Antibody Fv designs against a DUF1292 domain-containing protein from Tissierellia

The surface the binder covers on this target is mostly β-strand, with aromatic and aliphatic side chains bordered by acidic ones, and it extends onto neighbouring loops and a helix near the C-terminus.

Target: MPEKHIFYDALGNEIEFVVKAKFNFDDQEYVALLPAKEIDALTYILKIEMNDDGEEVLVHVDDEELEEATDIYEEIIKNHLQ

Starting design: VH: QVQLQESGPGLVKPSETLSLTCTVSGGSTKYGLVYWGWIRQPPGKGLEWIGSIYQIGSTSYNPSLKSRVTISVDTSKNQFSLKMNSMTAADTAVYYCARGYYYFRSSSNFLLSVYLKYWGQGTLVTVSS VL: QSALTQPPSVSGAPGQRVAISCTGSSANIGAGNAVHWYQQLPRTAPKLLIYGNSRRPSGVPDRFSGSQSGTSASLVITGLQPEDEADYFCQSFDVNQPATVFGTGTKVTVL

Modelled complex:
């Protein structure tokens, strides 16, 4: 079964993601997430960090860093298709 | 780099509808998760959130404005819009569009938090006869 | 609608430390919702200063720091500079309204 993450939107609706990939680059950990219940959903890449309370958080990847993470992710999915 | 620019009329008559458009340029990254919002600031006063379109999740509006506000997005044009009906003098303000990002906690209910990284320059809208 | 409460103003001499409080409730900051901070220089748009309670975006000096405890948050400016004279706003999410809520704003004056 694919790994899943659940969070809640601003109105309290449950949003379910399927984890497409987890990968590391330059001592940072990334996750690629696909919304599980939306038609034509897009994949999103977020960064996994630790907050001051020692809790994992998913945060935005700045545009330049995201380009690098995108290249790595696309290489991962390309290798799985071959 | 992301840049935002508000456009629309600077003067609106009482009872009429305000219509603003925000054009977004730059920052075309394939796997980015983004948020679009409208905020206003009456002269000399604080910031008031008007409403938001979430790329994932539901469109959300300030409850005090909800009955007269509509926000929409046209992703093919990199634009999002604000319409606000029944304008009054109390709606005179600088109107900002903003692009924001999500901050998720992995273990907590209501993980959704949004911060506004890019702001337009703002456009003054005056409601006067 | 209720806002997050901030002092209307704080002041300090160059080089000093100032702190700006942001007081919320169990429905927003106390619900575990992150606090974000914005700096607004005169006649300009707000600029993101702190996100996720304590994180600095690229380009924000480390003399700006944020923290959260209970139902409140704090922005601290150390080594106060003349260019820090601005309005500062906190922001969180209120689960009961529901709504994005801003603080009432604090003017920092450099003496």
């Amino acid at each position: 079964m694919p790994e899943k993450h659940i969070f809640y939107d601003a109105l309290g609706n449950e949003i379910e993601f399927v984890v497409k990939a987890k990968f590391n680059f330059d001592d940072q950990e990334y996750v690629a997430l696909l919304p599980a219940k939306e038609i034509d959903a897009l994949t999103y890449i977020l960064k996994i960090e630790m907050n001051d309370d020692g809790e994992e958080v998913l945060v935005h990847v700045d545009d330049e860093e995201l380009e690098e993470a995108t290249d790595i992710y696309e290489e991962i999915i390309k290798n799985h298709l071959q | 780099q992301v840049q935002l620019q508000e456009s629309g009329p600077g003067l609106v008559k009482p009872s009429e509808t305000l219509s603003l458009t925000c054009t977004v340029s730059g920052g075309s990254t394939k796997y980015g998760l983004v948020y679009w919002g409208w905020i206003r600031q009456p002269p000399g006063k604080g910031l008031e959130w008007i409403g938001s379109i979430y790329q994932i999740g539901s469109t959300s509006y300030n409850p005090s404005l909800k009955s007269r506000v509509t926000i929409s997005v046209d992703t093919s044009k990199n634009q999002f819009s604000l319409k606000m009906n029944s304008m009054t003098a109390a709606d005179t303000a600088v109107y900002y569009c903003a692009r924001g990002y999500y901050y998720f906690r992995s273990s907590s209910n209501f993980l959704l938090s949004v911060y506004l990284k890019y702001w337009g320059q703002g456009t003054l809208v005056t409601v006067s006869s | 609608q209720s806002a997050l409460t901030q002092p209307p103003s704080v002041s300090g001499a160059p080089g000093q430390r100032v702190a700006i409080s942001c007081t919320g409730s169990s429905a927003n900051i106390g619900a575990g919702n992150a606090v974000h901070w914005y700096q607004q220089l005169p006649r300009t748009a707000p600029k993101l200063l702190i996100y996720g309670n304590s994180r600095r975006p690229s380009g924000v000096p480390d003399r700006f720091s944020g923290s959260q405890s209970g139902t409140s948050a704090s922005l601290v400016i150390t080594g106060l500079q003349p260019e820090d004279e601005a309005d500062y706003f906190c922001q969180s999410f209120d689960v009961n309204q529901p709504a994005t809520v801003f603080g009432t704003g604090t003017k920092v004056t450099v003496l």

All structures here are computed, and each reported effect rests on a prediction of the interface, not on a measurement. Binder residues carry H: or L: for the heavy or light chain, and target residues have no prefix. Numbering runs sequentially along each chain and follows no antibody scheme.

In the starting model, CDR-H1 lies against the helix and the strand around I45, CDR-H2 covers the region from D9 to F17, and CDR-H3 pairs its backbone with E56 and L58. The light chain reaches A10 and the stretch from E49 to D52. Each trial mutates the template, meaning the best design so far, and is compared with it.

Trial 1. The H:Y31→F/L:F93→W variant is predicted to keep about the affinity of the template. H:Y31, in CDR-H1, rests against T43, I45, T70, Y73 and E74, with a backbone hydrogen bond to I45 and a further hydrogen bond to E74. Phenylalanine loses the contact with E74 but retains the rest, which suggests that the ring matters more than its hydroxyl. In CDR-L3, tryptophan touches A10 just as L:F93 does. Neither mutation is carried forward.

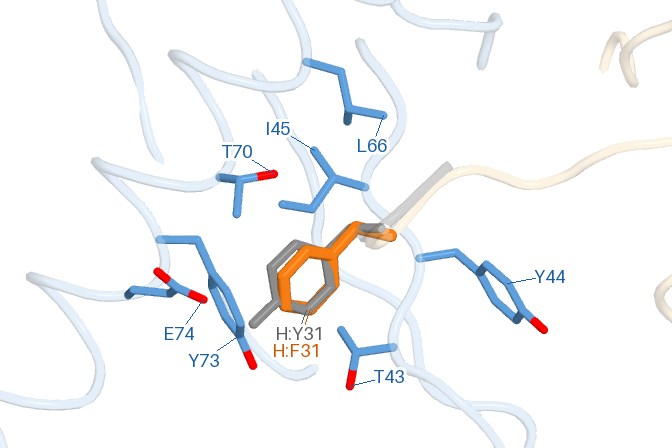
H:Y31→F among target residues T43, I45, T70, Y73 and E74, with the old side chain in gray, the new one in orange and the target's residues in blue. Throughout, dashed lines are the polar contacts of just the one model drawn; the discussion ignores those that don't recur across predictions.

Trial 2. If you make H:G27→S/H:L33→R, predicted binding goes down sharply. In the template, H:G27 only grazes D63, while H:L33 sits against Y44 and L46. The variant cannot be placed reliably on the target, so its contacts are unknown. A long, charged arginine plausibly suits that hydrophobic patch poorly, even on an acidic protein, but the serine may contribute too. The template stays.

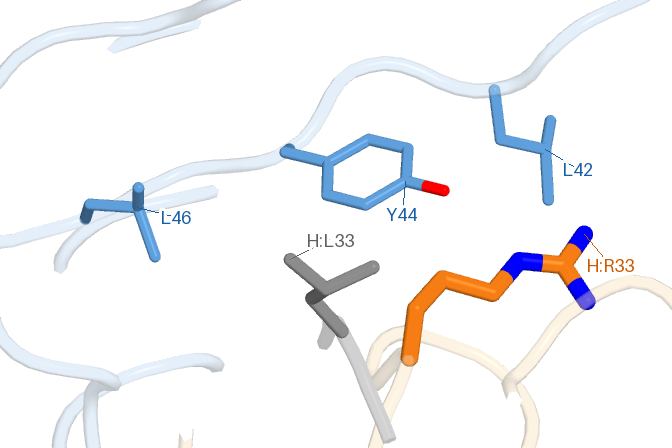
H:L33→R beside target residues L42, Y44 and L46.

Trial 3. For H:Y31→V/H:L112→D/H:Y115→N, computed binding is far weaker than the template's, and no dependable binding mode emerges. Valine is too short to span the surface that H:Y31 covers. In CDR-H3, H:L112 lies against D9 and A10, so an aspartate there could be repelled by D9, while H:Y115 has only a marginal contact with H60. The loss cannot be assigned to any one mutation, and all are dropped.

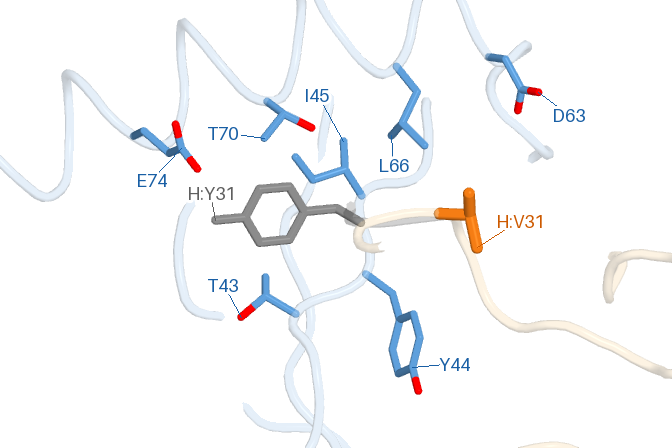
H:Y31→V with target residues T43, I45, L66, T70 and E74.

Trial 4. The H:T29→V/H:Y31→W/H:R105→S substitutions reduce predicted affinity. In the template, H:T29 touches L66, H:Y31 lies between strand and helix, and H:R105 forms a salt bridge with E55. The variant's placement is uncertain. Serine cannot make that salt bridge, and tryptophan may be too bulky for the tyrosine's site, but these are inferences from the template alone, which is retained.

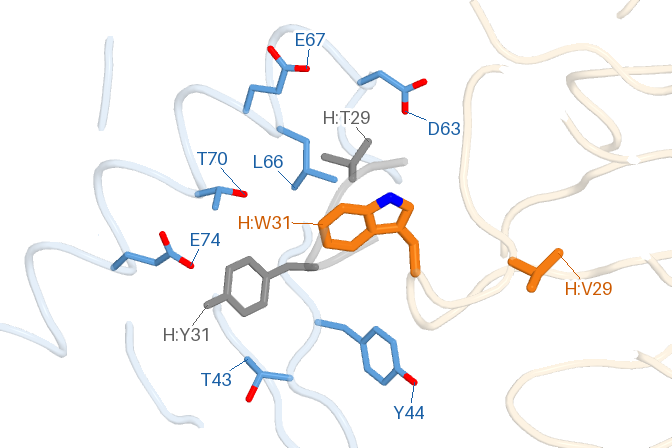
H:Y31→W and H:T29→V, overlaid on the template's pose, near target residues T43, D63, L66, T70 and E74.

Trial 5. H:S107→L/H:Y115→F against the template is roughly a tie in predicted binding. H:S107 only brushes E55, and leucine there finds no lasting partner. Phenylalanine at H:115 rests against V59, where the tyrosine skims H60, and H:Y102 gains a backbone hydrogen bond with H60. These new contacts at the margin of the site bring no clear benefit, and the template is unchanged.

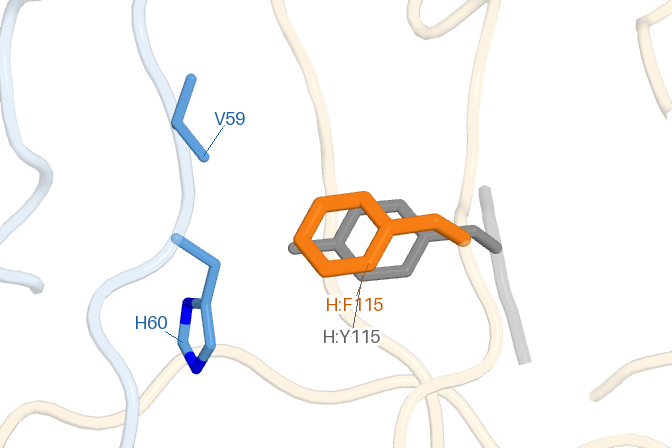
H:Y115→F next to target residues V59 and H60.

Trial 6. In silico, H:G57→Y/H:S107→N should lower affinity. H:G57, in CDR-H2, passes close to D9 and I15, and H:S107 is at the fringe of E55. The model does not settle on a position for the variant. Since H:107 accepts leucine in trial 5, suspicion falls more on the tyrosine, which may crowd the target or strain a turn that needs glycine. Neither mutation is tested alone, and neither is kept.

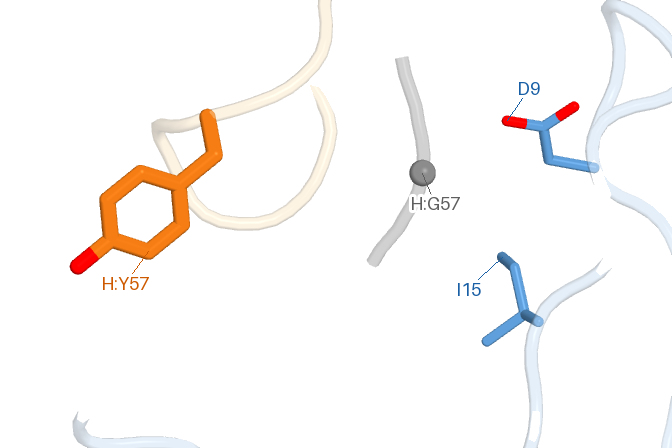
H:G57→Y, overlaid on the template's pose, with target residues D9 and I15.

Trial 7. The H:Y103→M variant is expected to bind about as well as the template. The CDR-H3 tyrosine lies across V57 and V59, whereas methionine touches only V59. A flexible hydrophobic side chain appears to be enough against these valines, with no strict need for a ring. With no gain, the template keeps its tyrosine.

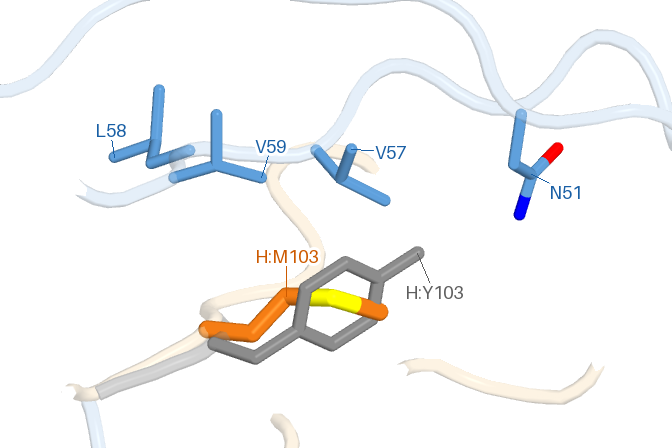
H:Y103→M over target residues N51, V57, L58 and V59.

Trial 8. With H:I56→G/L:N96→S, modelled binding goes down. H:I56 reaches from CDR-H2 into a hydrophobic cluster of I15, F17 and Y44, while L:N96 has no consistent contact with the target. The variant gives no trustworthy complex to inspect. Removing the isoleucine side chain is the likelier cause, as glycine would leave that cluster uncovered and loosen the loop. Both mutations are discarded.

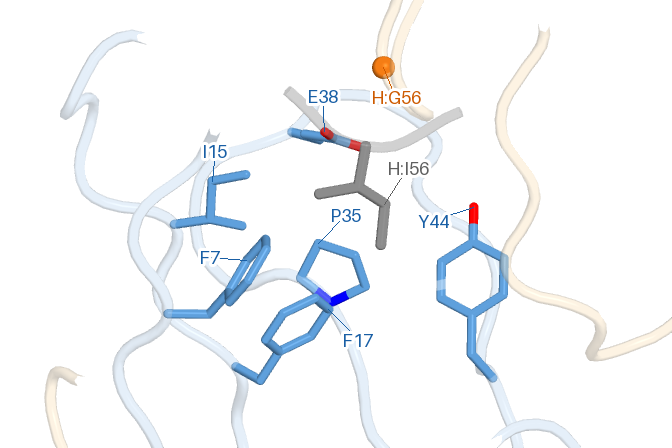
H:I56→G facing target residues F7, I15, F17 and Y44.

Trial 9. The H:K30→L/H:Y31→T/H:Q55→W variant has weaker predicted binding than the template, and its orientation on the target is unresolved. Leucine cannot replace the salt bridge from H:K30 to E74, threonine offers much less surface than H:Y31, and tryptophan adds bulk where H:Q55 already meets Y44. Any of these could account for the loss. The template stands.

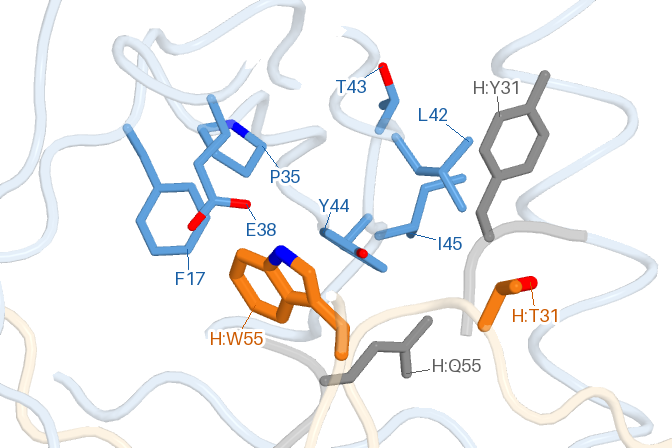
H:Y31→T and H:Q55→W, overlaid on the template's pose, with target residues F17, L42, T43, Y44 and I45.

Trial 10. The H:S106→L substitution enhances predicted affinity. The serine pairs its backbone with E56 and makes another hydrogen bond to that residue's main chain. Leucine gives up the latter but keeps the backbone pairing, and its side chain lies against L58 as well as E56. Further along CDR-H3, H:N109 and H:L111 gain backbone hydrogen bonds with Y8, and H:F110 settles against it. The added hydrophobic contact probably helps seat the loop so that it can pair with a second target strand. This variant becomes the template.

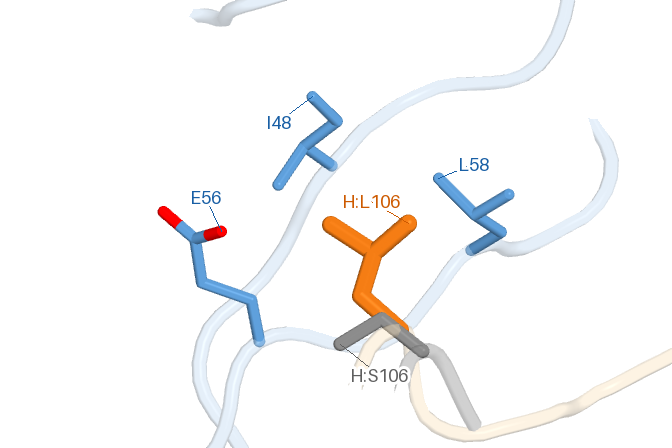
H:S106→L beside target residues I48, E56 and L58.

Trial 11. Comparing H:G32→K/H:L33→I/H:F104→I with the template, the predicted advantage goes to the variant. H:G32 scarcely reaches Y44 and L66, whereas lysine extends along H60 and L66 and forms a salt bridge with D63. Isoleucine at H:33 keeps the contacts with Y44 and L46. At H:104, isoleucine lets go of L46 but holds F7, L58 and the backbone bond to L58. Elsewhere, H:T29 leaves L66 and the H:N109 side chain shifts from Y8 to F7. Filling the space beside the helix is an appealing explanation, though the trial does not separate the mutations. All three are carried forward.

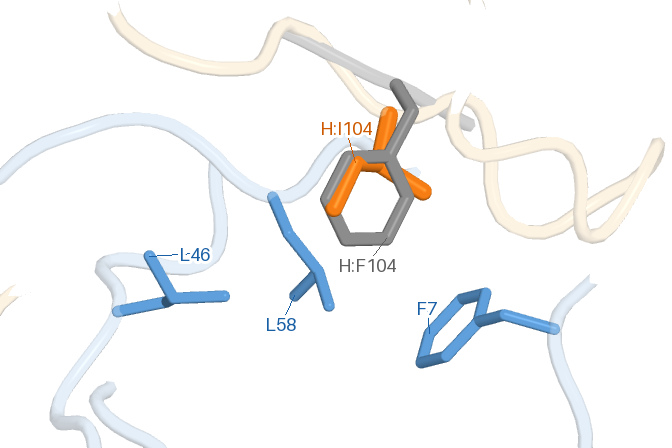
H:F104→I among target residues F7, L46 and L58.

Trial 12. H:I33→V should lower affinity substantially, according to the model. Valine touches Y44 and L46 just as isoleucine does, so the contacts do not explain a loss of this size. Since leucine and isoleucine both serve here, the patch may need a hydrophobic side chain slightly larger than valine to fill it. H:I33 stays.

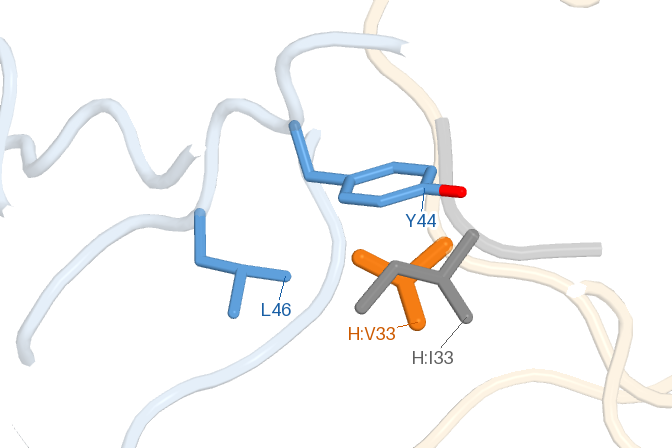
H:I33→V against target residues Y44 and L46.

Trial 13. The H:Y102→S/H:I104→M variant is predicted to lose affinity. The mutated positions keep their partners: H:102 remains at the edge of L58, V59 and H60, and methionine retains F7, L58 and the backbone bond. The differences lie further along the loop. H:N109 loses its backbone bond with Y8 as its side chain moves from F7 to Y8, H:S107 loses a hydrogen bond to E55, and H:L106 picks up H5. Either mutation may be disturbing the shape of CDR-H3, and neither is adopted.

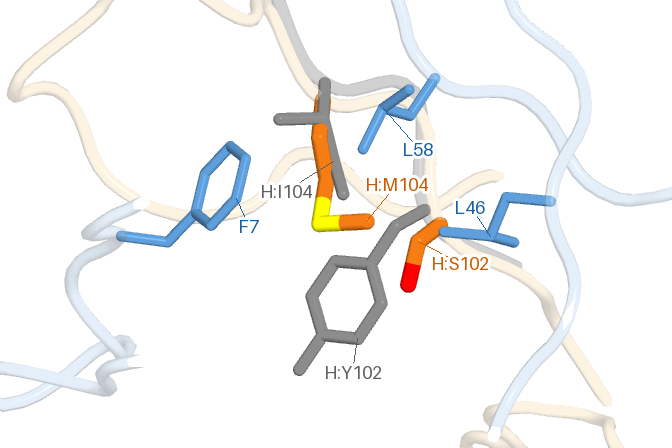
H:I104→M and H:Y102→S with target residues F7, L46 and L58.

Trial 14. If you make H:S60→Y/H:R105→Y, computed binding goes up. In this template H:S60 has no stable contact, and tyrosine bridges the gap from CDR-H2 to A10 and L11. At H:105, the salt bridge with E55 gives way to a ring lying against E55 and V57. Hydrogen bonds from H:S58 to D9 and from H:S107 to E55 also disappear. The added nonpolar contact seems to outweigh these polar losses, although the share of each tyrosine is unknown. Both enter the template.

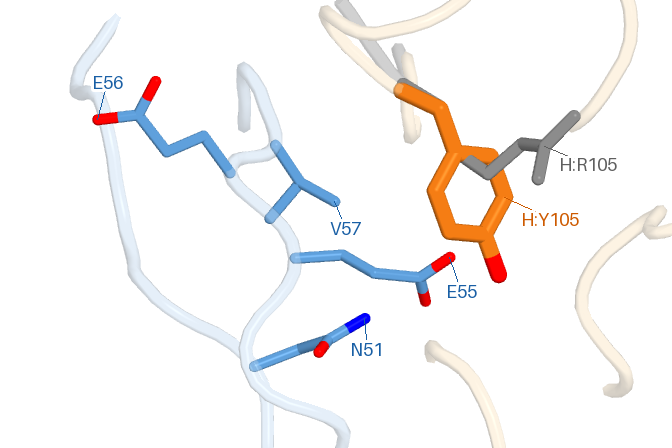
H:R105→Y near target residues N51, E55, E56 and V57.

Trial 15. For H:L111→F, predicted binding is much weaker than that of the template. The leucine lies against F7 and D9 while its backbone pairs with Y8. Phenylalanine keeps F7 and the backbone bond but trades D9 for I15 and F17, and H:I56 gains a contact with I15. Nothing in these contacts plainly accounts for the drop. The larger ring may crowd the cluster that H:I56 also occupies. The leucine is retained.

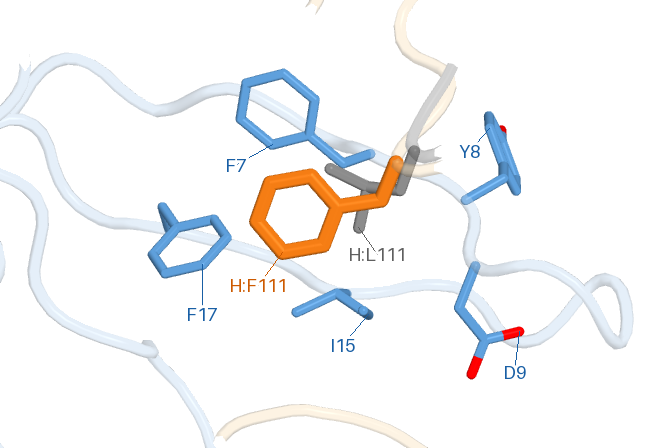
H:L111→F among target residues F7, Y8, D9, I15 and F17.

Trial 16. The H:Y31→I/H:Y103→D/H:L111→G substitutions greatly reduce predicted affinity and leave the variant without a credible pose. Isoleucine is unlikely to cover the site of H:Y31, which by now includes L66. Aspartate puts a charge where H:Y103 lies on V57 and V59, and glycine removes the side chain that meets F7 and D9. Several hydrophobic contacts are put at risk together, so no single cause can be named. The template does not change.

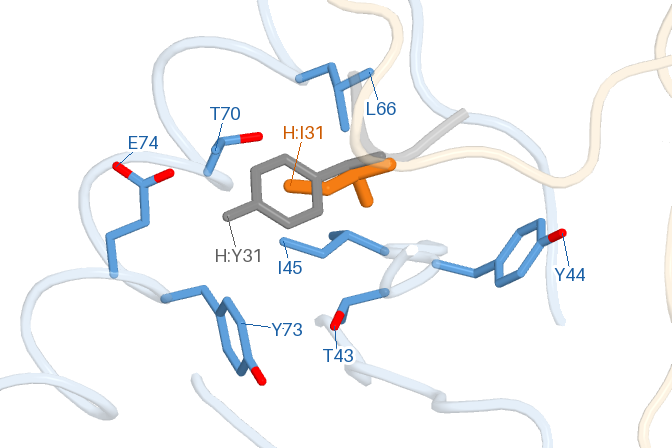
H:Y31→I with target residues T43, I45, L66, T70, Y73 and E74.

Trial 17. H:K32→Q against the template comes out about even in modelled binding. Glutamine keeps the contacts with H60 and L66 and replaces the salt bridge to D63 with a hydrogen bond. Next door, H:I33 picks up L46, a contact that comes and goes between models. Reach and a polar tip thus appear to matter more at H:32 than charge. The lysine remains.

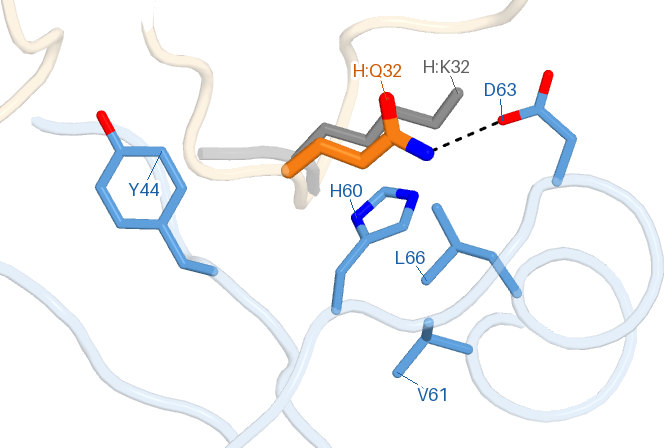
H:K32→Q near target residues Y44, H60, D63 and L66.

Trial 18. In silico, H:Y115→W/L:F93→L should lower affinity by a wide margin. In the template, H:Y115 only skims H60 and L:F93 touches A10. The variant has no reliable placement, and such light contacts do little to explain the result. Both positions lie near where the heavy and light chains usually meet, so the change in size may disturb support for CDR-H3. Neither mutation is kept.

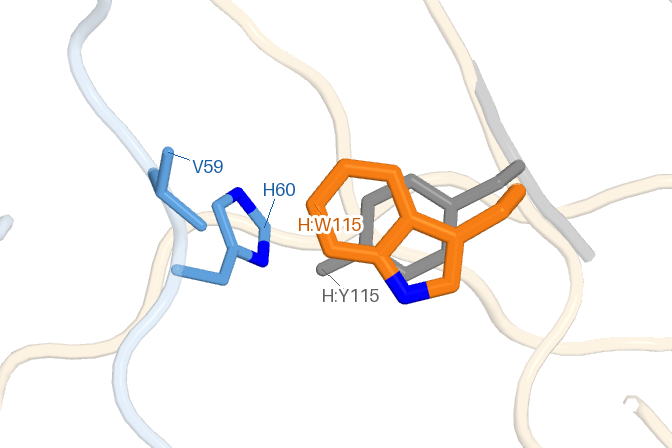
H:Y115→W beside target residues V59 and H60.

The best design overall is the template from trial 14, which carries H:G32→K/H:L33→I/H:S60→Y/H:F104→I/H:R105→Y/H:S106→L and the original light chain. Its interface is modelled with confidence, and its predicted binding is far stronger than that of the starting design.

Final design: VH: QVQLQESGPGLVKPSETLSLTCTVSGGSTKYKIVYWGWIRQPPGKGLEWIGSIYQIGSTYYNPSLKSRVTISVDTSKNQFSLKMNSMTAADTAVYYCARGYYYIYLSSNFLLSVYLKYWGQGTLVTVSS VL: QSALTQPPSVSGAPGQRVAISCTGSSANIGAGNAVHWYQQLPRTAPKLLIYGNSRRPSGVPDRFSGSQSGTSASLVITGLQPEDEADYFCQSFDVNQPATVFGTGTKVTVL

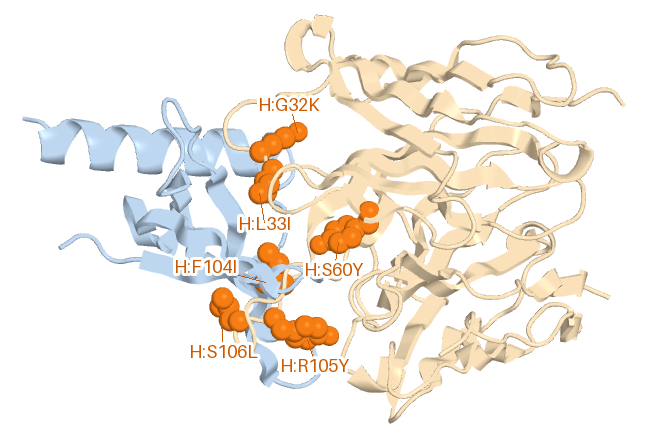
The whole final complex, with the target in pale blue, the binder in pale orange and the side chains that differ from the start as orange spheres.

The predictions favor a binder whose CDR-H3 pairs with two target strands, through H:104 and H:106 to L58 and E56, and through H:109 and H:111 to Y8. Hydrophobic side chains accompany that pairing: leucine at H:106 against L58, isoleucine at H:104 and leucine at H:111 against F7, and tyrosine or methionine at H:103 over V59. The best design also has tyrosines at H:60 and H:105, covering A10, L11 and V57.

Toward the helix, the models favor tyrosine or phenylalanine at H:31 and a long polar side chain, lysine or glutamine, at H:32. Y44 is best met by isoleucine or leucine at H:33, with isoleucine at H:56 linking it to F17. Salt bridges from H:K30 to E74, H:K117 to D62 and L:R55 to E49 persist around the rim, though none is tested alone, and those to E55 and D63 appear replaceable.

The clearest things to avoid are valine at H:33 and phenylalanine at H:111, each of which causes a large predicted loss by itself. On the weaker evidence of combined mutations, the predictions also disfavor charges on the hydrophobic patches, aliphatic residues, threonine or tryptophan at H:31, glycine at H:56 or H:111, and bulk at H:57.